# Mutational analysis of a nanobody designed against excinuclease ABC subunit C

The target was excinuclease ABC subunit C from Actinomycetes.

Target sequence: MAFVYILECSDGSLYTGSTDRDVEHRVWQHNHDDAWAANHTRRHRPVNLVWCASVPDAGRAFALEKQIQGWSRAKKLALIDGRLEDLPALSRSRSGQTP

Starting nanobody, numbered sequentially along the chain: EVQLVESGGGLVQAGDSLRLSCTASGRTSSIPVVAWFRQAPGKEREFVSVIIRLVGWTDYADSVRGRFSISADSAKNTVYLQMNSLKPEDTAVYYCAVLLDPFRIIYGNPERYDHWGQGTQVTVSS

A model of the two together, with the target as the first chain:
Amino acid sequence: MAFVYILECSDGSLYTGSTDRDVEHRVWQHNHDDAWAANHTRRHRPVNLVWCASVPDAGRAFALEKQIQGWSRAKKLALIDGRLEDLPALSRSRSGQTP
Amino acid sequence: EVQLVESGGGLVQAGDSLRLSCTASGRTSSIPVVAWFRQAPGKEREFVSVIIRLVGWTDYADSVRGRFSISADSAKNTVYLQMNSLKPEDTAVYYCAVLLDPFRIIYGNPERYDHWGQGTQVTVSS
Repeated sequence: MAFVYILECSDGSLYTGSTDRDVEHRVWQHNHDDAWAANHTRRHRPVNLVWCASVPDAGRAFALEKQIQGWSRAKKLALIDGRLEDLPALSRSRSGQTP
Repeated sequence: EVQLVESGGGLVQAGDSLRLSCTASGRTSSIPVVAWFRQAPGKEREFVSVIIRLVGWTDYADSVRGRFSISADSAKNTVYLQMNSLKPEDTAVYYCAVLLDPFRIIYGNPERYDHWGQGTQVTVSS
């Protein structure tokens, strides 16, 4: 079992990661463990867990993490706010904004 | 007050296809996770497939990967399970289930699901 998660950092940025360990322990590492925290999260502490999903294994976690990492900030915010109705419009808006 | 109705089950021969449907009523918006589980006689309910609609993510049990396909039709608030190349070991009652929490998704564990349909029988003879 593995987790994919999104953290909100102190500068308002969103960090996407995955772990084969307990997700709450991983968040603790980001906040307190300089050896195991990512550079971005360490530099922008405190970080807070704002979304997670459990998947059966690390390979699936990596695939889901890559998918979410490719999202715009607006799309990630719609996900963490549970705004299903906004996701198609946000995707369409990004596509239609390029002259 | 979410009600789920499965349909499309039946008796078929090995190698045949079936398409199951799960239609939600009572609440027609924003069901973030829909899954199929199945239960053969004398066995525990097992995960078959899931769609996480917020993410567009689908997953399958290894035993059905490559043969089964899950999809959603948001216009009809319906989720489908296309089952191809059916085998006798696919014989089971198939249940759809929904998970309403968009923030903490654990899709492989039947105990984490909020609402269940009553099930549809799929029987695959040799």

All structures and binding effects described here were computed rather than measured.

(1) The first variant carried the binder mutations W57->F, F103->G and E111->G. In CDR2, W57 had rested against target R60, A63 and L64. In CDR3, F103 had contacted target I80 and D81 and paired its backbone with target C52, while E111 had no consistent partner. With these mutations, the binder was predicted to be a far looser partner, and the starting design was kept. No reliable pose emerged, but the smaller side chains may have given up packing in both loops.

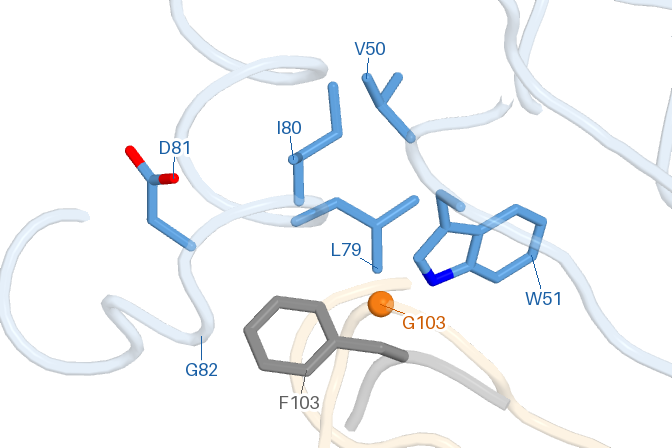
F103->G is shown near target I80 and D81, with the old side chain in gray, the new residue in orange and the target in blue. Here and below, any dashes link polar atoms that lie close in one sampled model; the discussion ignores those that don't recur across predictions.

(2) W57->E and R104->L replaced the indole beside target L64 and an arginine lying against target C52. The expectation was that they greatly weakened binding. The variant could not be placed with confidence, although a carboxylate would plausibly suit the nonpolar target A63 and L64 poorly.

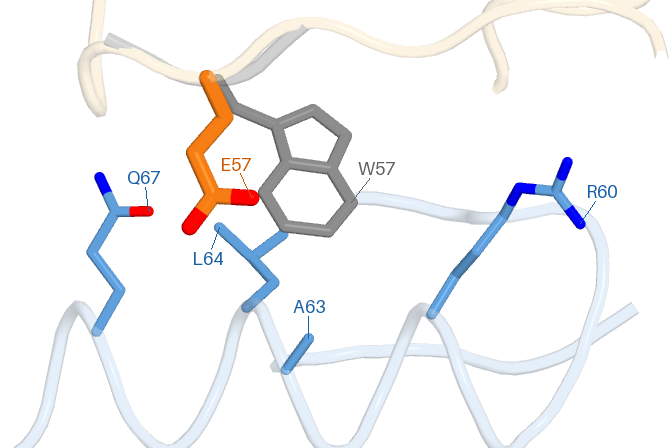
W57->E is shown near target R60, A63 and L64, with the variant overlaid on the earlier design's pose.

(3) P32->H, W57->F and P110->L altered a proline grazing target L84, the same tryptophan, and a proline without lasting target contact. For this variant, predicted binding deteriorated. Its pose was uncertain, but a phenyl ring may cover the target helix at R60, A63 and L64 less fully than an indole.

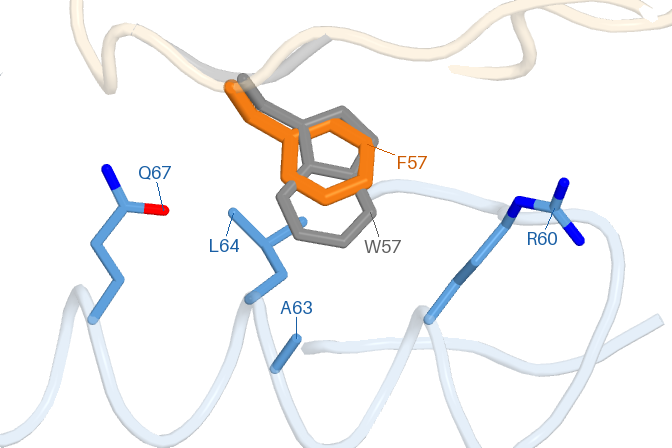
W57->F is shown with target R60, A63, L64 and Q67.

(4) F103->H and Y107->A changed the ring beside target I80 and D81 and the tyrosine covering target V55 and P56. Following these mutations, the modelled complex showed impaired binding. The new contacts were unresolved, though alanine probably could not replace the tyrosine's broad packing surface.

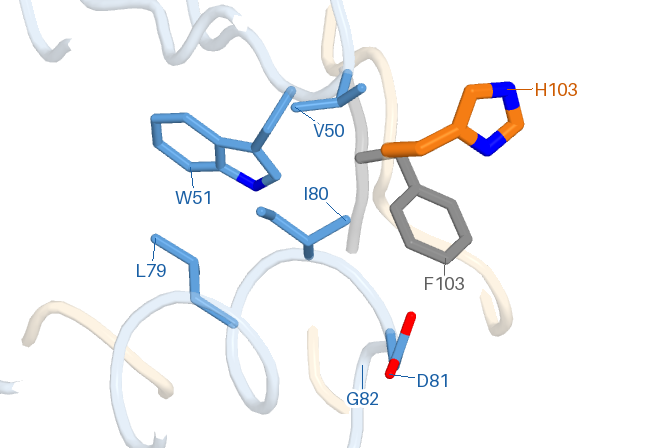
F103->H is shown with target W51, I80 and D81.

(5) G56->V added a side chain where glycine had skimmed target Q67, and F103->Y added a hydroxyl to the ring near target I80 and D81. With both built in, the binder was predicted to be a looser partner. No dependable pose was available to explain the loss.

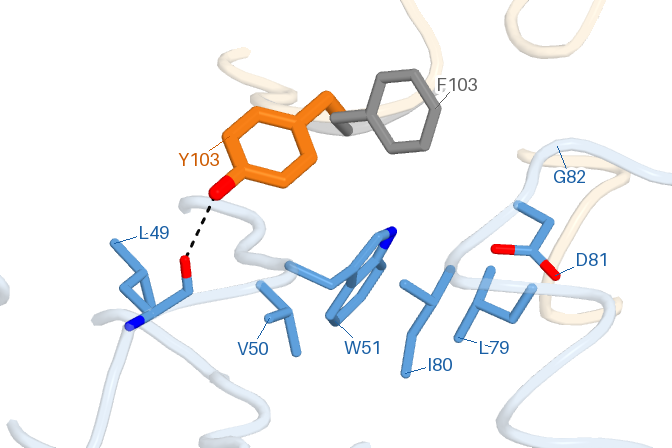
F103->Y is shown with target L49, I80 and D81.

(6) W57->A, D59->I and Y107->H replaced the indole on the target helix, an aspartate salt-bridged to target R60, and the tyrosine on target V55 and P56. The prediction was that they greatly weakened binding. The geometry was uncertain, but isoleucine cannot form a salt bridge, and reduced aromatic surface probably added to the cost.

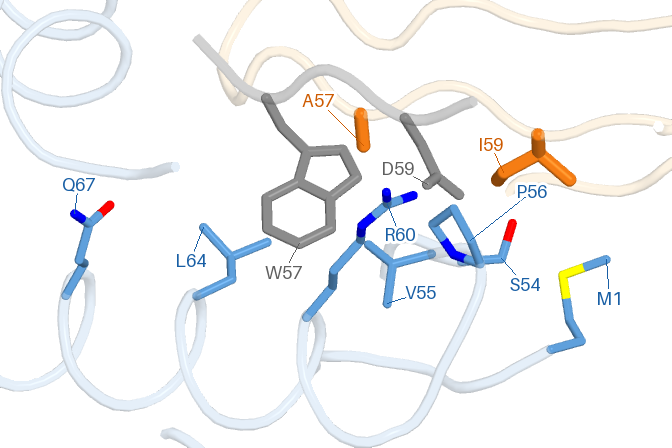
W57->A and D59->I are shown with target P56, R60 and L64.

(7) L54->M changed a leucine nestled against target L79, L84 and L87, and G108->L changed a glycine with no stable contact. For this variant, predicted binding improved greatly, and it became the best design so far. M54 retained target L79 and L84, while L108 reached target P56. The added nonpolar contact or methionine's flexibility could explain the gain, but neither mutation was tested alone.

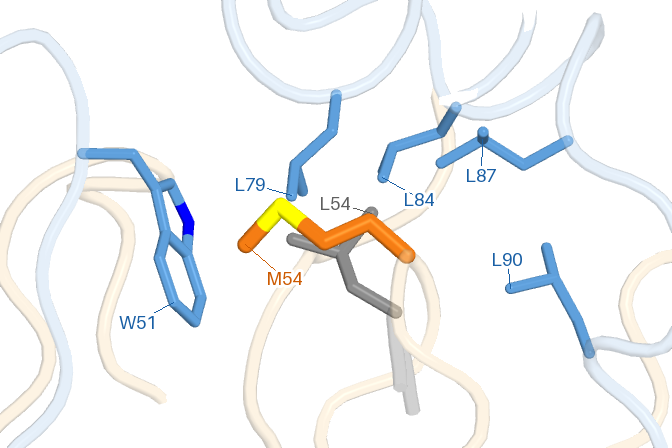
L54->M is shown with target L79, L84 and L87.

(8) R53->M, R104->L and I106->Y were added to that design. R53 had brushed target L90, R104 had contacted target C52 and formed a salt bridge with target E24, and I106 had lain against target S54. Following these mutations, computed binding was severely impaired. No pose was trustworthy, but losing the charge opposite target E24 was one plausible cause.

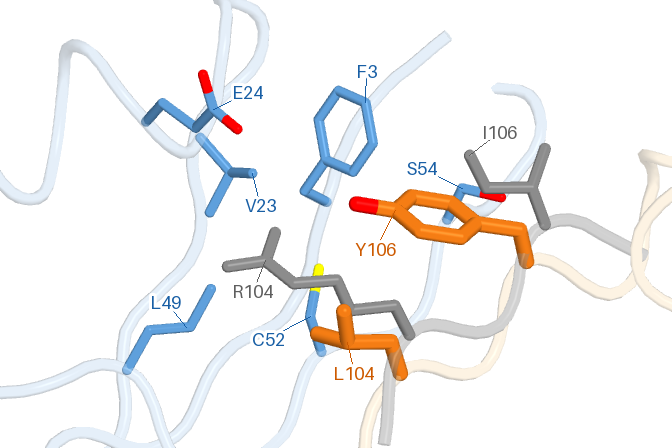
I106->Y and R104->L are shown with target E24, C52 and S54.

(9) D59->T removed the acid paired with target R60. It came with I105->F, at a residue that had contacted target W51 and A53 and made backbone hydrogen bonds to target C52 and S54. With both installed, the binder was predicted to be a much looser partner. Its placement was unclear; besides the missing charge, the larger ring may have disturbed backbone pairing with the target strand.

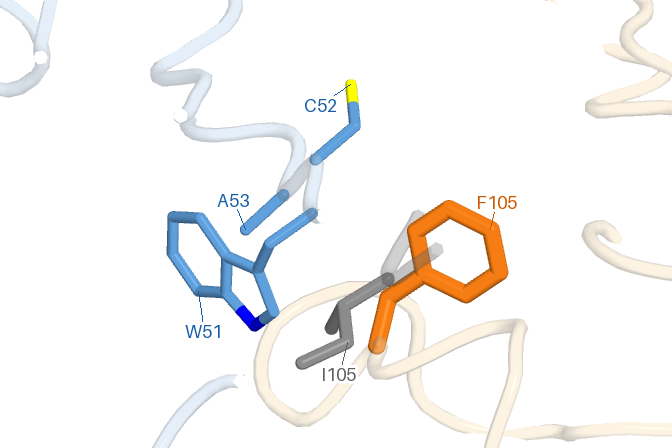
I105->F is shown with target W51, C52 and A53.

(10) P32->V, W57->R and R104->N changed the proline near target L84, the indole against target R60, A63, L64 and S95, and the arginine paired with target E24. They were expected to weaken binding greatly. Without a reliable pose, repulsion between binder R57 and target R60 and loss of the salt bridge remained tentative explanations.

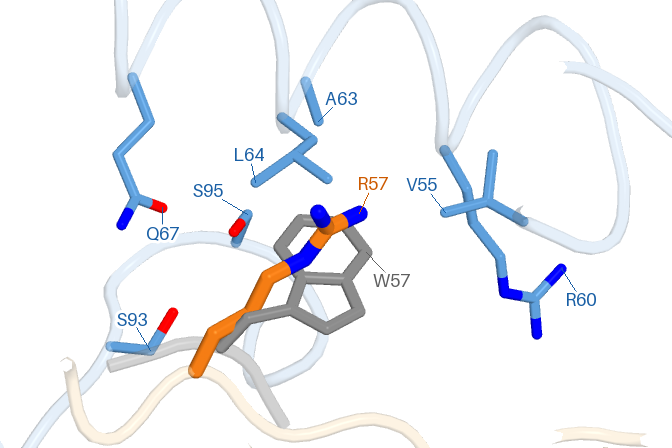
W57->R is shown near target R60, L64 and S95, with the variant overlaid on the earlier design's pose.

(11) F103->R and I105->T altered the residues backbone-paired with the target strand. F103 had also touched target I80, D81 and G82, and I105 target W51 and A53. For this variant, predicted binding deteriorated sharply. The backbone bonds survived, but R103 packed only against target I80 and T105 only against target A53, while binder Y60 and D62 lost their bonds to target R60. Backbone pairing apparently needed support from side-chain packing.

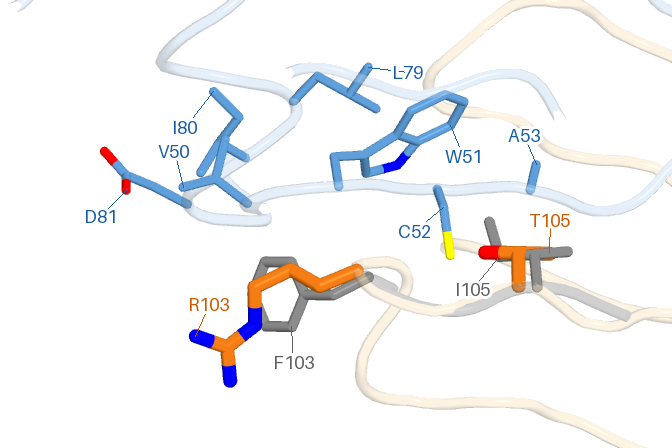
F103->R and I105->T are shown with target W51, A53 and I80.

(12) M54->V, G56->M and R104->K changed the methionine on target L79 and L84, a glycine skimming target Q67 and L90, and the arginine at target E24 and C52. Following these mutations, the modelled complex showed impaired binding. V54 kept its partners and M56 only grazed target Q67, while K104 held target C52 but lost the salt bridge. Lysine's shorter reach may have contributed.

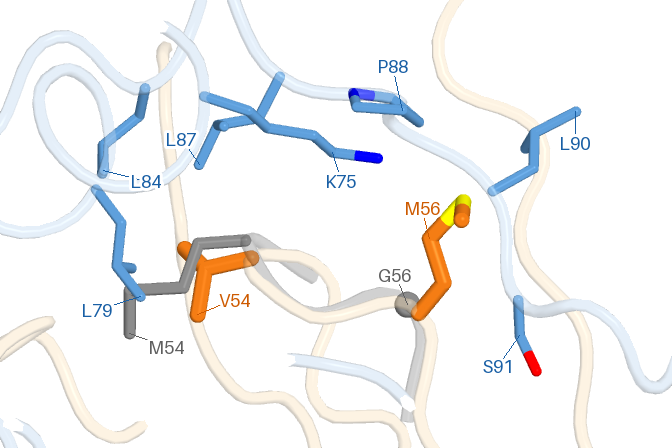
M54->V and G56->M are shown with target L79, L84 and L90.

(13) I31->T changed a residue marginally touching target L84, and D59->E lengthened the acid paired with target R60. With these mutations, the binder was predicted to be a looser partner. T31 had no persistent contact, while E59 kept the salt bridge and reached target P56. However, binder Y60 and D62 lost their bonds to target R60, and binder I106 left target S54. The longer acid may have shifted the neighbouring interactions.

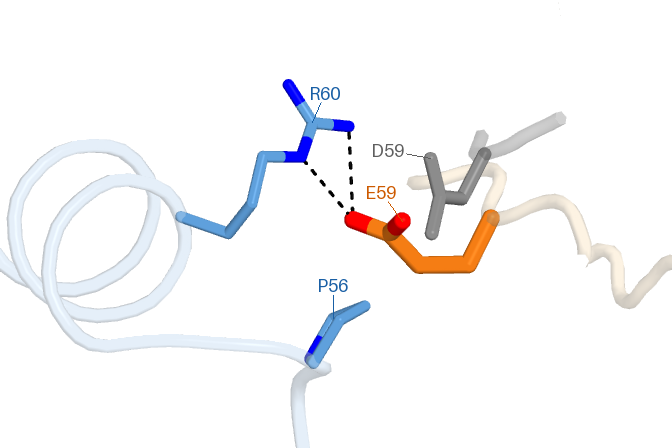
D59->E is shown with target P56 and R60.

(14) S29->L and P32->H changed CDR1 residues lightly touching target E85 and L84, respectively, and F103->K replaced the ring against target I80, D81 and G82. For this variant, predicted binding improved, and it became the best design so far. L29 remained peripheral, but H32 settled against target L84. K103 kept the backbone bond to target C52 and added a hydrogen bond to the target I80 backbone and a salt bridge to target D81. These polar contacts plausibly helped, although no mutation was isolated. Arginine had formed neither in variant 11, so positive charge alone seemed insufficient.

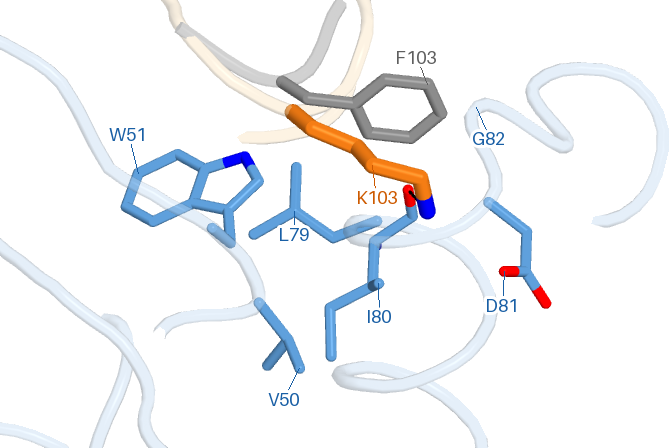
F103->K is shown with target I80, D81 and G82.

(15) P102->M and L108->Y were made in this new background. P102 had touched target D81 and G82 and hydrogen-bonded through its backbone to target W51, and L108 had rested on target P56. Following these mutations, computed binding was severely impaired. Y108 gained contacts with target M1, S54 and V55, but M102 lost target D81, and binder K103 lost its bonds to target I80 and D81. Proline's rigidity may have held the neighbouring lysine in position.

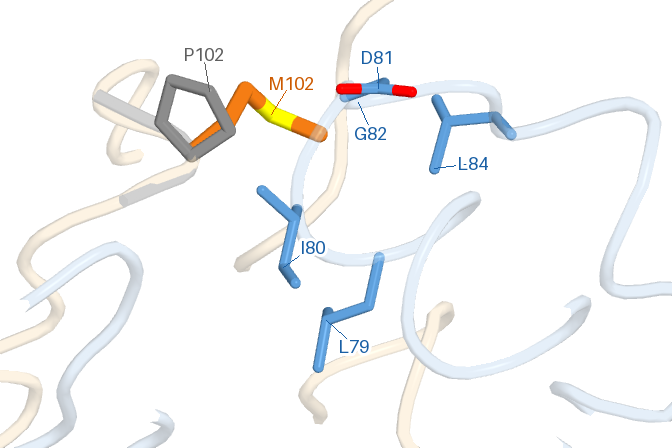
P102->M is shown with target I80, D81 and G82.

(16) M54->A and W57->F shrank the methionine against target A78, L79, G82, R83 and L84 and the indole against target R60, A63 and L64. With both introduced, the binder was predicted to be a far looser partner. A54 made only glancing contacts, and F57 retained only target L64. Both sites were probably underfilled.

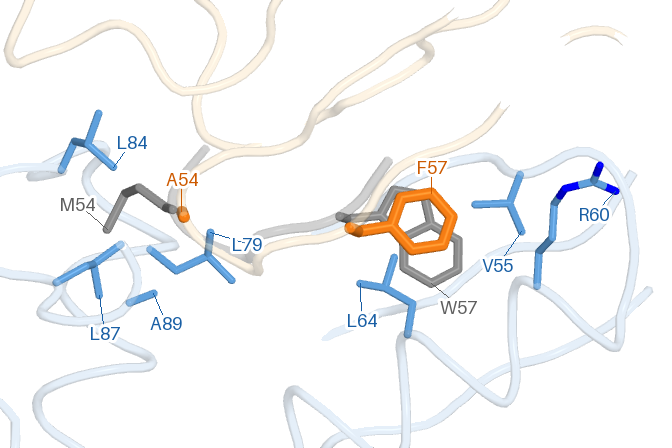
M54->A and W57->F are shown with target L64, L79 and L84.

(17) M54->W, P102->K and Y107->I changed the same methionine, the proline at target W51, D81 and G82, and the tyrosine on target V55 and P56. The expectation was that they greatly weakened binding. The complex could not be modelled reliably, but tryptophan may have crowded the methionine's site while loss of proline loosened CDR3.

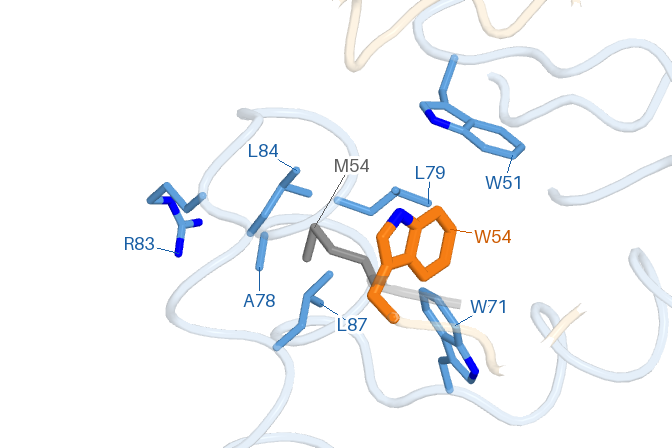
M54->W is shown with target A78, L79, R83 and L84.

(18) S30->Y changed a serine that now lacked steady contact, and W57->N replaced the indole on target R60, A63 and L64. For this variant, predicted binding deteriorated greatly. The pose was unresolved, but a small polar amide was unlikely to reproduce tryptophan's coverage of the helix.

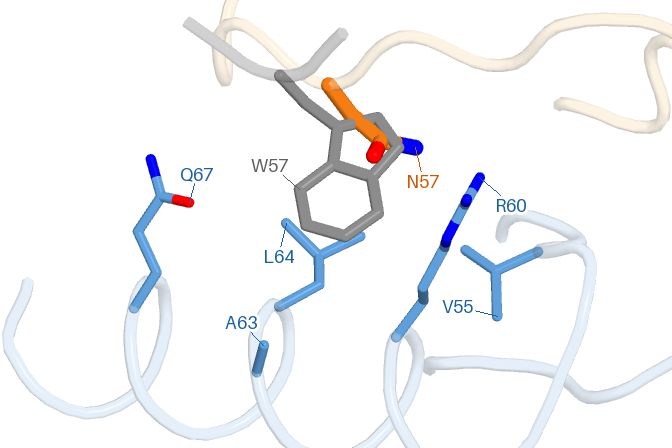
W57->N is shown with target R60, A63 and L64.

(19) I31->N altered the residue brushing target L84, and V55->W enlarged a valine that had touched target Q67 and W71, with a backbone hydrogen bond to the former. Following these mutations, the modelled complex showed severely impaired binding. W55 kept that bond and now lay against target W51, A53 and L64. N31 contacted target L84, but binder H32 lost it, and binder M54 lost target G82 and R83. The bulky indole may have displaced these neighbours.

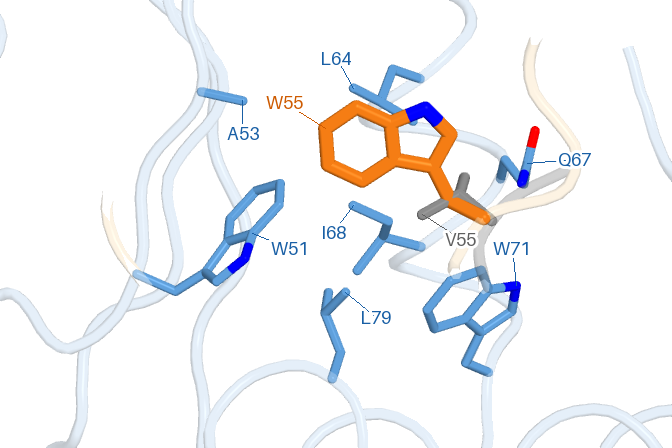
V55->W is shown with target W51, L64, Q67 and W71.

The best design overall was variant 14, which carried S29->L, P32->H, L54->M, F103->K and G108->L. It was predicted to bind far better than the starting design, with moderate confidence in the modelled interface.

Final sequence: EVQLVESGGGLVQAGDSLRLSCTASGRTLSIHVVAWFRQAPGKEREFVSVIIRMVGWTDYADSVRGRFSISADSAKNTVYLQMNSLKPEDTAVYYCAVLLDPKRIIYLNPERYDHWGQGTQVTVSS

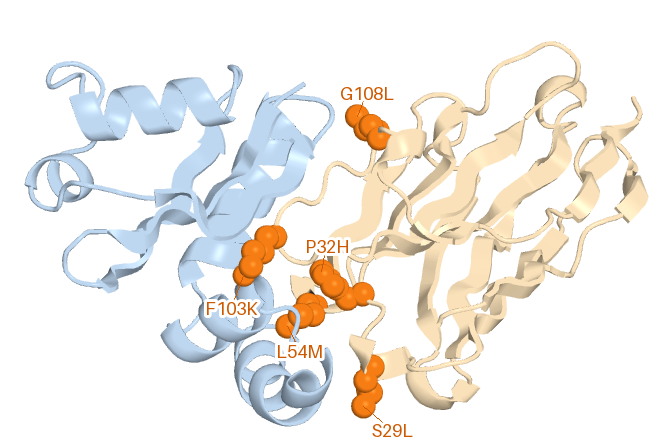
The final complex is shown with the target in pale blue, the binder in pale orange and the side chains that differ from the start as orange spheres.

The predictions favored a binder whose CDR3 paired with the target strand at C52 and S54 through the backbones of positions 103 and 105. The preferred side chains there were a rigid proline at 102, lysine at 103 facing target D81, arginine at 104 reaching target E24, and nonpolar isoleucine at 105. Aromatic Y107 and aliphatic L108 covered the area around target P56. In CDR2, the predictions favored flexible methionine at 54 against target L79 and L84, compact valine at 55, tryptophan at 57 across the target helix, and a short acid at 59 for target R60. CDR1 added H32 against target L84.

The predictions disfavored every variant that replaced binder W57, D59, P102, R104, I105 or Y107, as well as those with alanine, valine or tryptophan at 54 or tryptophan at 55. Extra contacts from bulkier residues did not appear to compensate for disturbing existing ones. Because every variant combined mutations, these preferences for individual positions remained inferences.